User: How can a helical binder cover a surface where greasy side chains lie among lysines and polar amides? My target is a Helicobacter FkbM family methyltransferase, and I have a 65-residue minibinder.

Target: MAISKEFKGEKMQKETLLEYLQRKIKRQRGDYKNKILFSQRILNPYLKVKYRFSKDYKNALAMQLDLIENAIVDPNGIGGINLKLHNAHVPKRYYDIFYRIFREMGGGNPKITIDCGAHAGLVTDLLLDCGAVVHLFEPNDILFPILQNKYKNNKNVILHKAALSNKDGKAKFMLNDSISQGNRLDSSGDYNEGYDEYYEVEVIDLVRYINENILNTNDRIYFLKLDIEGAEFDIIDKIIETKLYEKIDYIACETHERYFIDGKNKITNLKRLIKEHNINNILLDWI

Starting binder: GDEDEERALREYERALDSLGRLVQDLLNDSSLFKSIEEFDRAFDRAMDNVIRSHANLVRELRRSR

Structure prediction before any mutation:
Amino acid sequence: MAISKEFKGEKMQKETLLEYLQRKIKRQRGDYKNKILFSQRILNPYLKVKYRFSKDYKNALAMQLDLIENAIVDPNGIGGINLKLHNAHVPKRYYDIFYRIFREMGGGNPKITIDCGAHAGLVTDLLLDCGAVVHLFEPNDILFPILQNKYKNNKNVILHKAALSNKDGKAKFMLNDSISQGNRLDSSGDYNEGYDEYYEVEVIDLVRYINENILNTNDRIYFLKLDIEGAEFDIIDKIIETKLYEKIDYIACETHERYFIDGKNKITNLKRLIKEHNINNILLDWI
Amino acid sequence: GDEDEERALREYERALDSLGRLVQDLLNDSSLFKSIEEFDRAFDRAMDNVIRSHANLVRELRRSR
Repeated sequence: MAISKEFKGEKMQKETLLEYLQRKIKRQRGDYKNKILFSQRILNPYLKVKYRFSKDYKNALAMQLDLIENAIVDPNGIGGINLKLHNAHVPKRYYDIFYRIFREMGGGNPKITIDCGAHAGLVTDLLLDCGAVVHLFEPNDILFPILQNKYKNNKNVILHKAALSNKDGKAKFMLNDSISQGNRLDSSGDYNEGYDEYYEVEVIDLVRYINENILNTNDRIYFLKLDIEGAEFDIIDKIIETKLYEKIDYIACETHERYFIDGKNKITNLKRLIKEHNINNILLDWI
Repeated sequence: GDEDEERALREYERALDSLGRLVQDLLNDSSLFKSIEEFDRAFDRAMDNVIRSHANLVRELRRSR
């Protein structure tokens, strides 16, 4: 982070941006945290029982202010990484993976990673800060131009406006709520047939893409995120069948079994297959 | 009801997220803000929203008992 950057037209001789922000956070912490912390001390046992509020932090605001302050003090180090981990809602059990990527960044070797279902790019931002090259996939007509503009000058991001599956093709995506709704591949007209609006997306066979575009010039992939609203089962099956998981250090997946009538059977069978093959790097609890 | 409580909790969580993402945006690209004063106003608004949504959550939890 370029802390020394000046806002246009003003010199920072009076105070650096970092020093100013540190002072602002310290004052806000005193004024708001004490008031909210007292209230949360009274109510936290109740919240814990009612909502299973079992986080290590007893005050969510205090935790957020700590993350912000640490990021301001150490924006290019672990402080910045921790804020981005939190903002991307990365589950805490995955934090060590990102710390490992970040520690190895100083070795000069780019880490190849894949962000399937990039949405607003929060995970891609985190991976880039850790020193990775990111192959990004997002089929959404509203989100993709935003991502394209966001990363237009960053050669460490390879963008694809495409959905992913175990085979190449085309699919229809329905216009539901283009930002807040998961769009799914059409498997049997499973989108609402009453919709008057849809758009066509390219579908890429992820395993084929990896073999042809990544592993032809690289030995390994460090991190693969699968969060693509229902195609995960078919893709993971193909990854296992082709033994591609042996070339990927970590595969993190939200399986979206709720989209299938037999979803419980699907997830149970997948977990059995993973165990039978002694696979330790396919993690099905992303989220 | 339970729906009101859950909505209040989601609003509080979104307010916390917005505060954190605002700072992340500044640290990633300070040119998103015309001046430090513009950032200050945005930060104060985000912080006020956290305080208000927390108070609303507390209120909904009391009403449900």

Expert: It has to bury nonpolar surface without leaving polar groups cut off from both water and partners. Every structure here, and every gain, loss or unchanged result, is computed rather than measured.

User: Do L9Y and R21L weaken or strengthen its grip?

Expert: They strengthen the predicted grip greatly, and become the baseline, the best design so far. On the binder's first helix, position 9 moves from target Tyr51 to Tyr57. Leu21 gives up arginine's hydrogen bond to the target's Asn87 backbone, keeps touching that residue and adds Leu122. Nonpolar burial may help, but this trial cannot separate the substitutions.

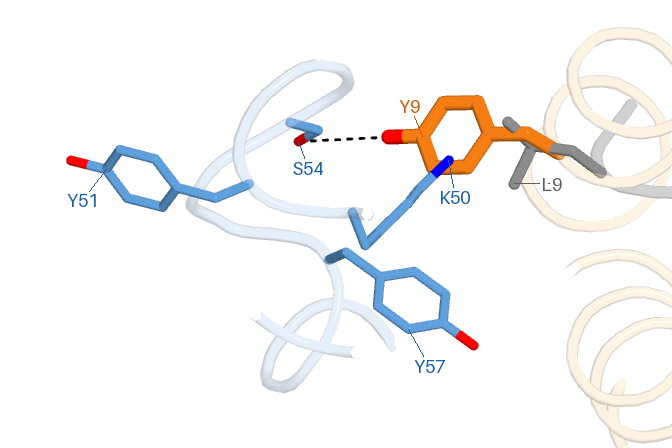
L9Y, with the old side chain gray, the new orange, and target Lys50, Tyr51, Ser54 and Tyr57 blue. Throughout, dashed lines are the polar contacts of just the one model drawn; the text goes by what most predictions agree on, which may be fewer bonds.

User: Is the effect of Y9K with L16V on affinity positive, negative or null?

Expert: Null, as predicted affinity hardly moves, so the baseline stays. Binder Lys9 still reaches target Tyr57, while Val16 trades target Ala60 and Leu61 for contact with Gln64, keeping its backbone hydrogen bond.

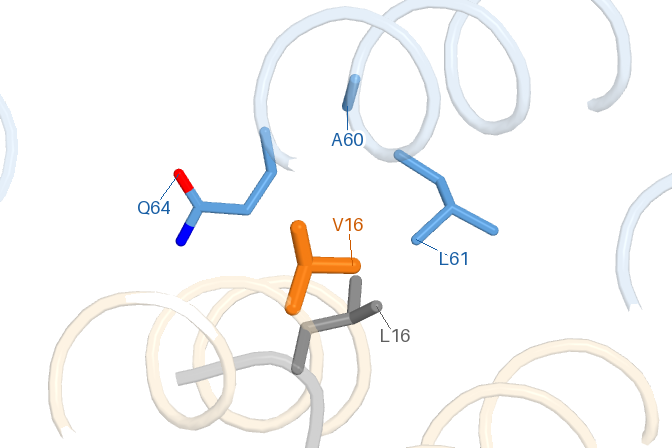
L16V beside target Ala60, Leu61 and Gln64.

User: What's the verdict on G20Y with L61I?

Expert: Unfavourable, with far weaker predicted binding. Binder Tyr20 meets target Met63, Leu67 and Ile68, and Ile61, on the second helix, meets target Leu43 and Tyr46. However, the binder shifts and its Leu16 loses contacts, suggesting that the ring needs more room than glycine leaves.

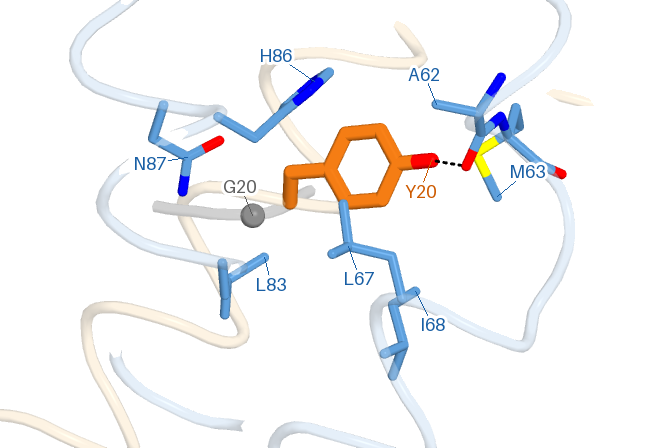
G20Y among target Met63, Leu67, Ile68, Leu83 and His86.

User: Do L16Q and D40S loosen or tighten the hold?

Expert: They loosen it in the model. Binder Gln16 exchanges nonpolar contacts for a hydrogen bond to the target's Asn59 backbone. Binder Ser40 still bonds to target Tyr20 but loses the Lys24 salt bridge. Either loss could matter.

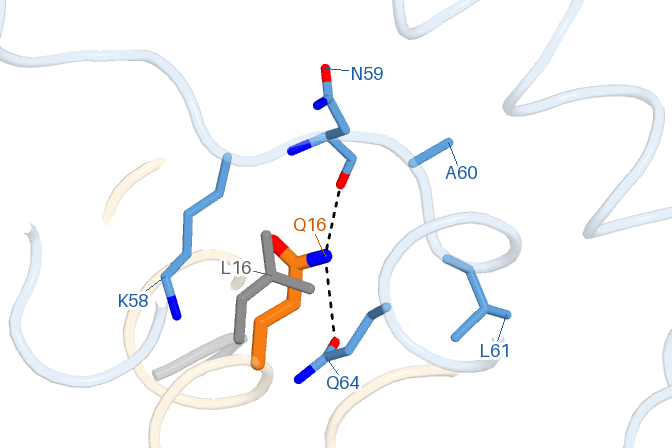
L16Q near target Asn59, Ala60, Leu61 and Gln64.

User: What effect do E5S and L27E have on affinity?

Expert: A strongly negative one, by prediction. In the baseline, binder Glu5 has no steady partner and Leu27 rests against target Ala71. A charge there may be costly to bury, but the variant cannot be placed reliably, so its contacts are unknown.

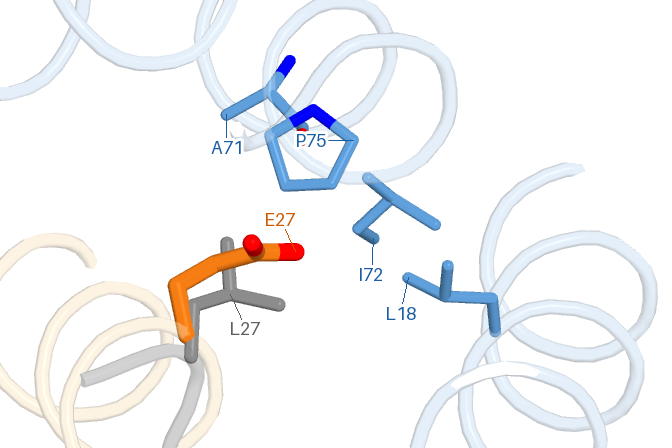
L27E laid onto the earlier design's pose, with target Leu18, Ala71, Ile72 and Pro75.

User: What's the verdict on N28D with R62F?

Expert: Neutral: predicted binding is about the same. Binder Asp28 turns a hydrogen bond with target Lys84 into a salt bridge, perhaps offset by repulsion from target Asp125 and Asp129. Binder Phe62 reaches target Leu43, where arginine only grazed Ile42. Neither is kept.

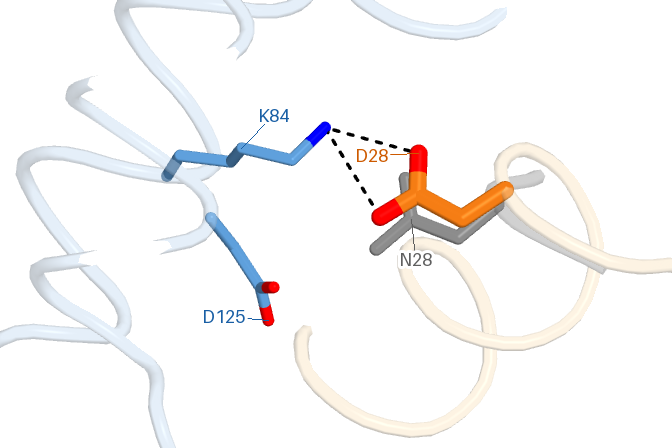
N28D with target Lys84 and Asp125.

User: Do Y9L and R65Q weaken or strengthen the grip?

Expert: Neither, the modelled grip is essentially unchanged, and the baseline stands. Binder Leu9 trades target Tyr57 for Lys50 and Tyr51, and the terminal Gln65 lets go of target Tyr46. Since Tyr9 seems dispensable, R21L probably supplies most of the earlier gain.

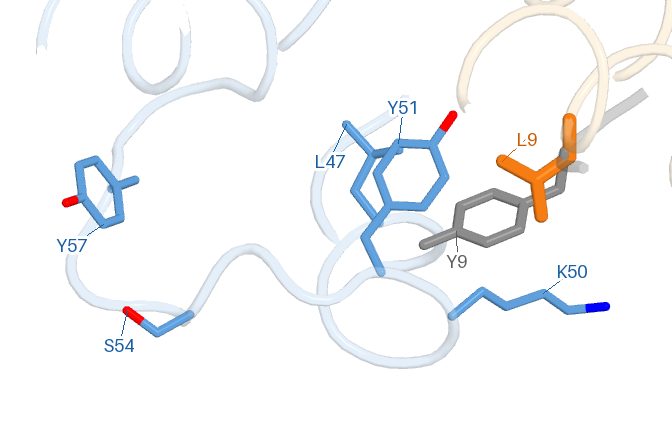
Y9L near target Lys50, Tyr51 and Tyr57.

User: Is N28W with L57D positive, negative or null?

Expert: Sharply negative for predicted affinity. The substitutions replace binder Asn28, which bonds to target Lys84, and binder Leu57, which touches target Tyr57. Added bulk or buried charge could be responsible, but no dependable bound arrangement emerges to tell.

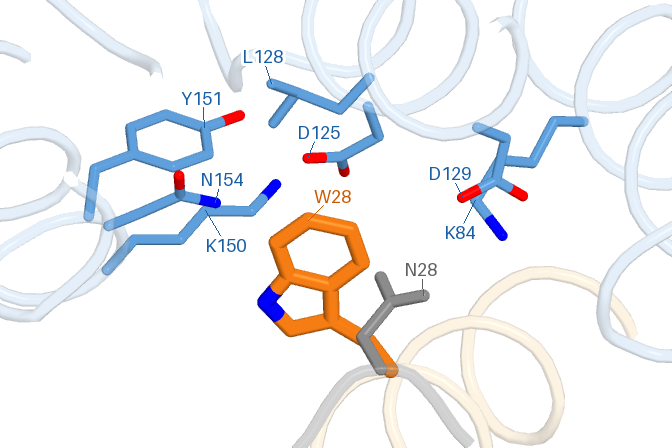
N28W with target Lys84, Asp125, Leu128 and Asp129.

User: How do D17Y and S30K fare?

Expert: Unfavourably, with much weaker binding expected. Binder Tyr17 retains a hydrogen bond to target His89 and adds contact with His86 and Asn87. In the binder's loop, Lys30 leaves target Phe7 for a salt bridge with Asp125, but lies near Lys150. That repulsion, or binder Gln24 losing its bond to Asp125, may outweigh the additions.

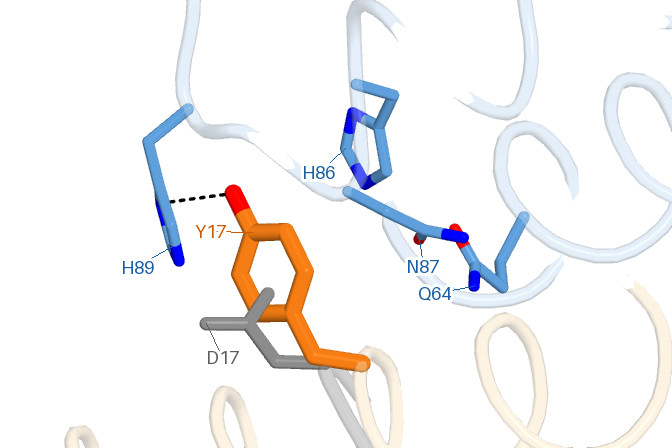
D17Y beside target His86, Asn87 and His89.

User: Do L19F and S35A loosen or tighten the hold?

Expert: They loosen the predicted hold greatly. Binder Phe19 touches target Ile68 as leucine did, and Ala35 loses only a glancing contact with target Phe7. Elsewhere, binder Asp17 loses its bond to target His89, but the contacts do not readily explain so large a drop.

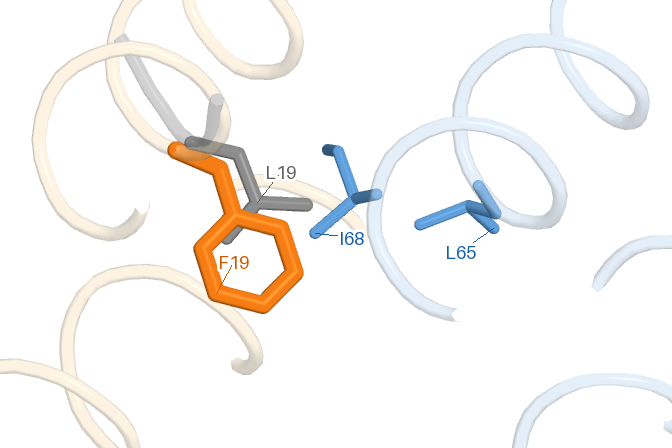
L19F beside target Leu65 and Ile68.

User: What is the effect of L19N with D44Q?

Expert: Strongly negative for computed affinity. Binder Asn19 only brushes target Ile68, Gln44 forfeits the salt bridge to target Lys24, and the binder shifts. Losing a nonpolar contact on one helix and a charge pair on the other plausibly unsettles it.

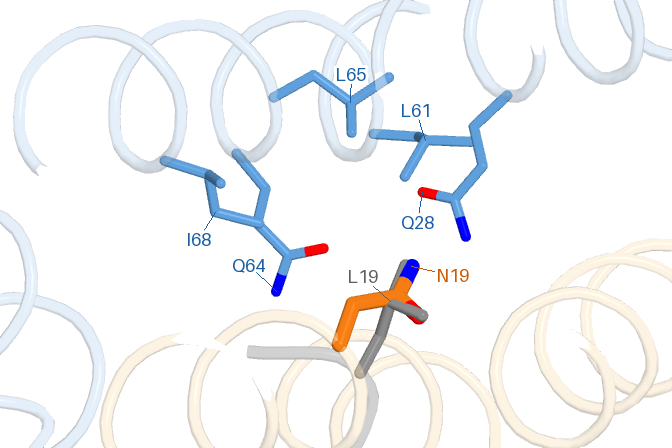
L19N near target Gln64, Leu65 and Ile68.

User: What's the verdict on L16A with L26H?

Expert: Unfavourable, with weaker predicted binding. Binder Ala16 keeps target Ala60 but no longer reaches Leu61. Binder His26 still lies against target Leu17, though it is more polar than leucine. Both may reduce nonpolar burial.

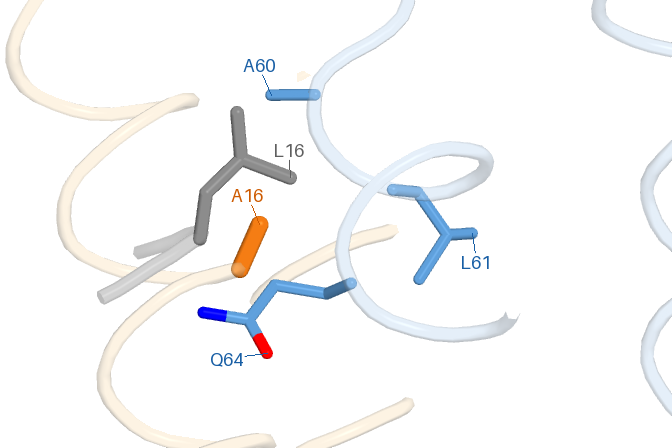
L16A with target Ala60, Leu61 and Gln64.

User: Do D2I and F43W weaken or strengthen the grip?

Expert: They strengthen it in the model, and both join the baseline. On the binder's second helix, Phe43 touched target Lys24 and Ile25. Trp43 keeps those, adds Leu21, Leu65 and Ile68, and hydrogen bonds to Gln28. Its larger ring and NH donor seem suited to this mixed patch. Binder position 2 has no steady contact before or after, although the trial isolates neither substitution.

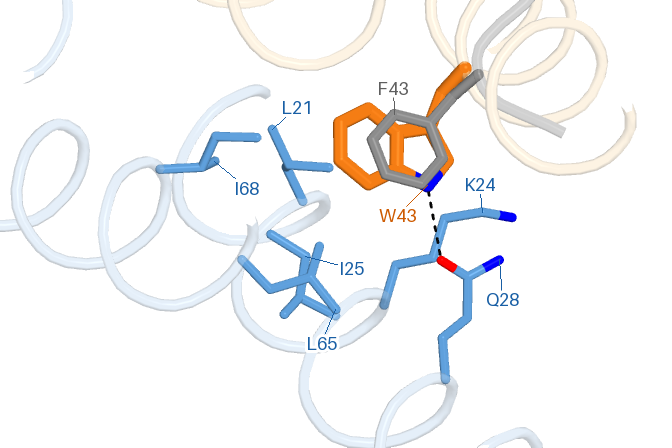
F43W among target Leu21, Lys24, Ile25, Gln28, Leu65 and Ile68.

User: Is Y9L with G20S positive, negative or null?

Expert: Null for predicted affinity, so neither is adopted. Binder position 9 moves from target Phe53, its partner in this baseline, to Leu47 and Tyr51. Binder Ser20 keeps the backbone bond to target Asn87 and adds hydrogen bonds to Gln64 and Asn87. A small side chain apparently fits here.

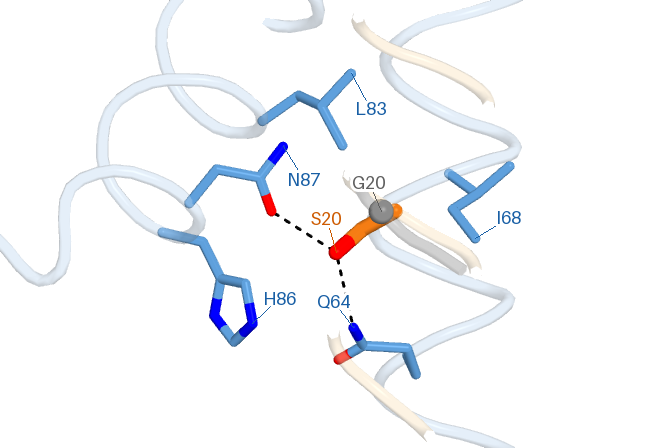
G20S near target Gln64, Ile68 and Asn87.

User: And the verdict on E5M with R62Q?

Expert: Neutral, with computed binding and the baseline unchanged. Binder Met5 settles against target Tyr51, where glutamate only skimmed Leu47, while Gln62 loses target Ile42. These contacts may cancel or simply matter little.

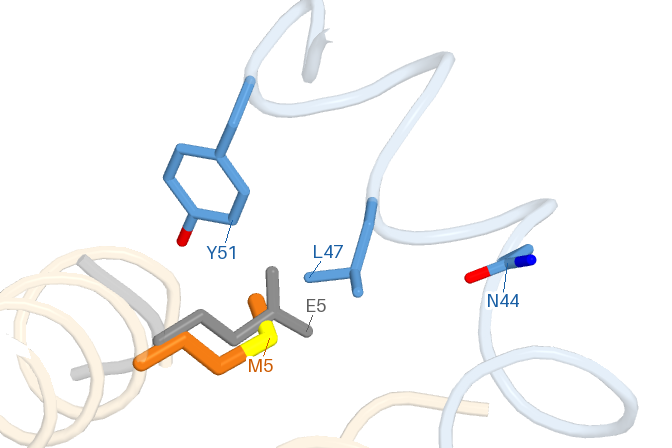
E5M near target Asn44, Leu47 and Tyr51.

User: Do L16F and R62W loosen or tighten the hold?

Expert: They loosen the expected hold greatly. Binder Phe16 leaves target Ala60 and Leu61 for Gln64, Leu67, Ile68 and His86, and its backbone hydrogen bond disappears. Binder Trp62 loses target Ile42. Glutamine tolerably lost that contact too, so an oversized residue at 16 is the likelier cause.

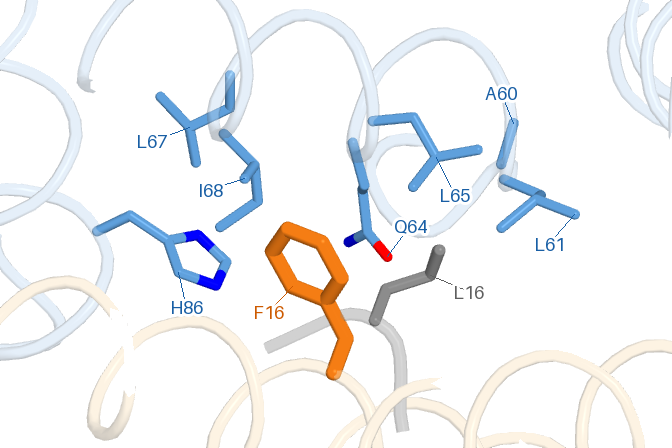
L16F among target Ala60, Leu61, Gln64, Leu67, Ile68 and His86.

User: Which design is best overall, and what does this target want?

Expert: The best carries D2I, L9Y, R21L and F43W, and is predicted to bind far better than the start.

Final binder: GIEDEERAYREYERALDSLGLLVQDLLNDSSLFKSIEEFDRAWDRAMDNVIRSHANLVRELRRSR

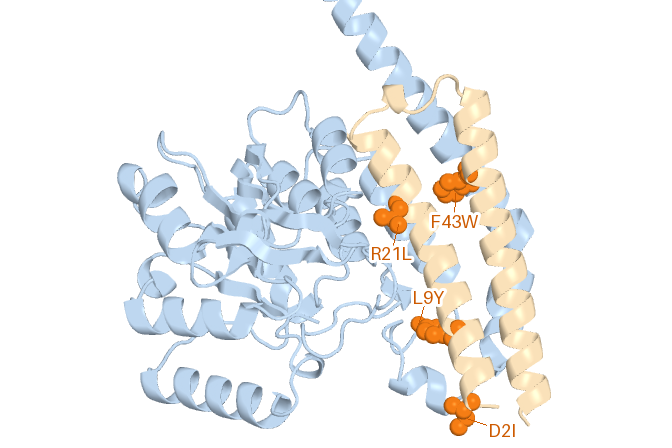
The final complex, with the target pale blue, the binder pale orange and the substituted side chains as orange spheres.

On the binder's first helix, the predictions favour leucine at 21 against target Asn87 and Leu122, a medium aliphatic residue at 16, and glycine or serine at 20. They also favour keeping leucines at 19, 26 and 27, and the hydrogen bonds from binder Asp17 to target His89 and binder Gln24 to target Asn87 and Asp125.

On the second helix, they favour tryptophan at 43, bridging target Ile25 and Ile68, with aspartates at 40 and 44 paired to target Lys24. Binder positions 5, 9, 62 and 65 look more forgiving.

The changes to avoid appear to be aromatic bulk at 16, 19 or 20, alanine or glutamine at 16, and acids replacing the leucines at 27 or 57. Because the substitutions come in pairs, each of these preferences remains an inference.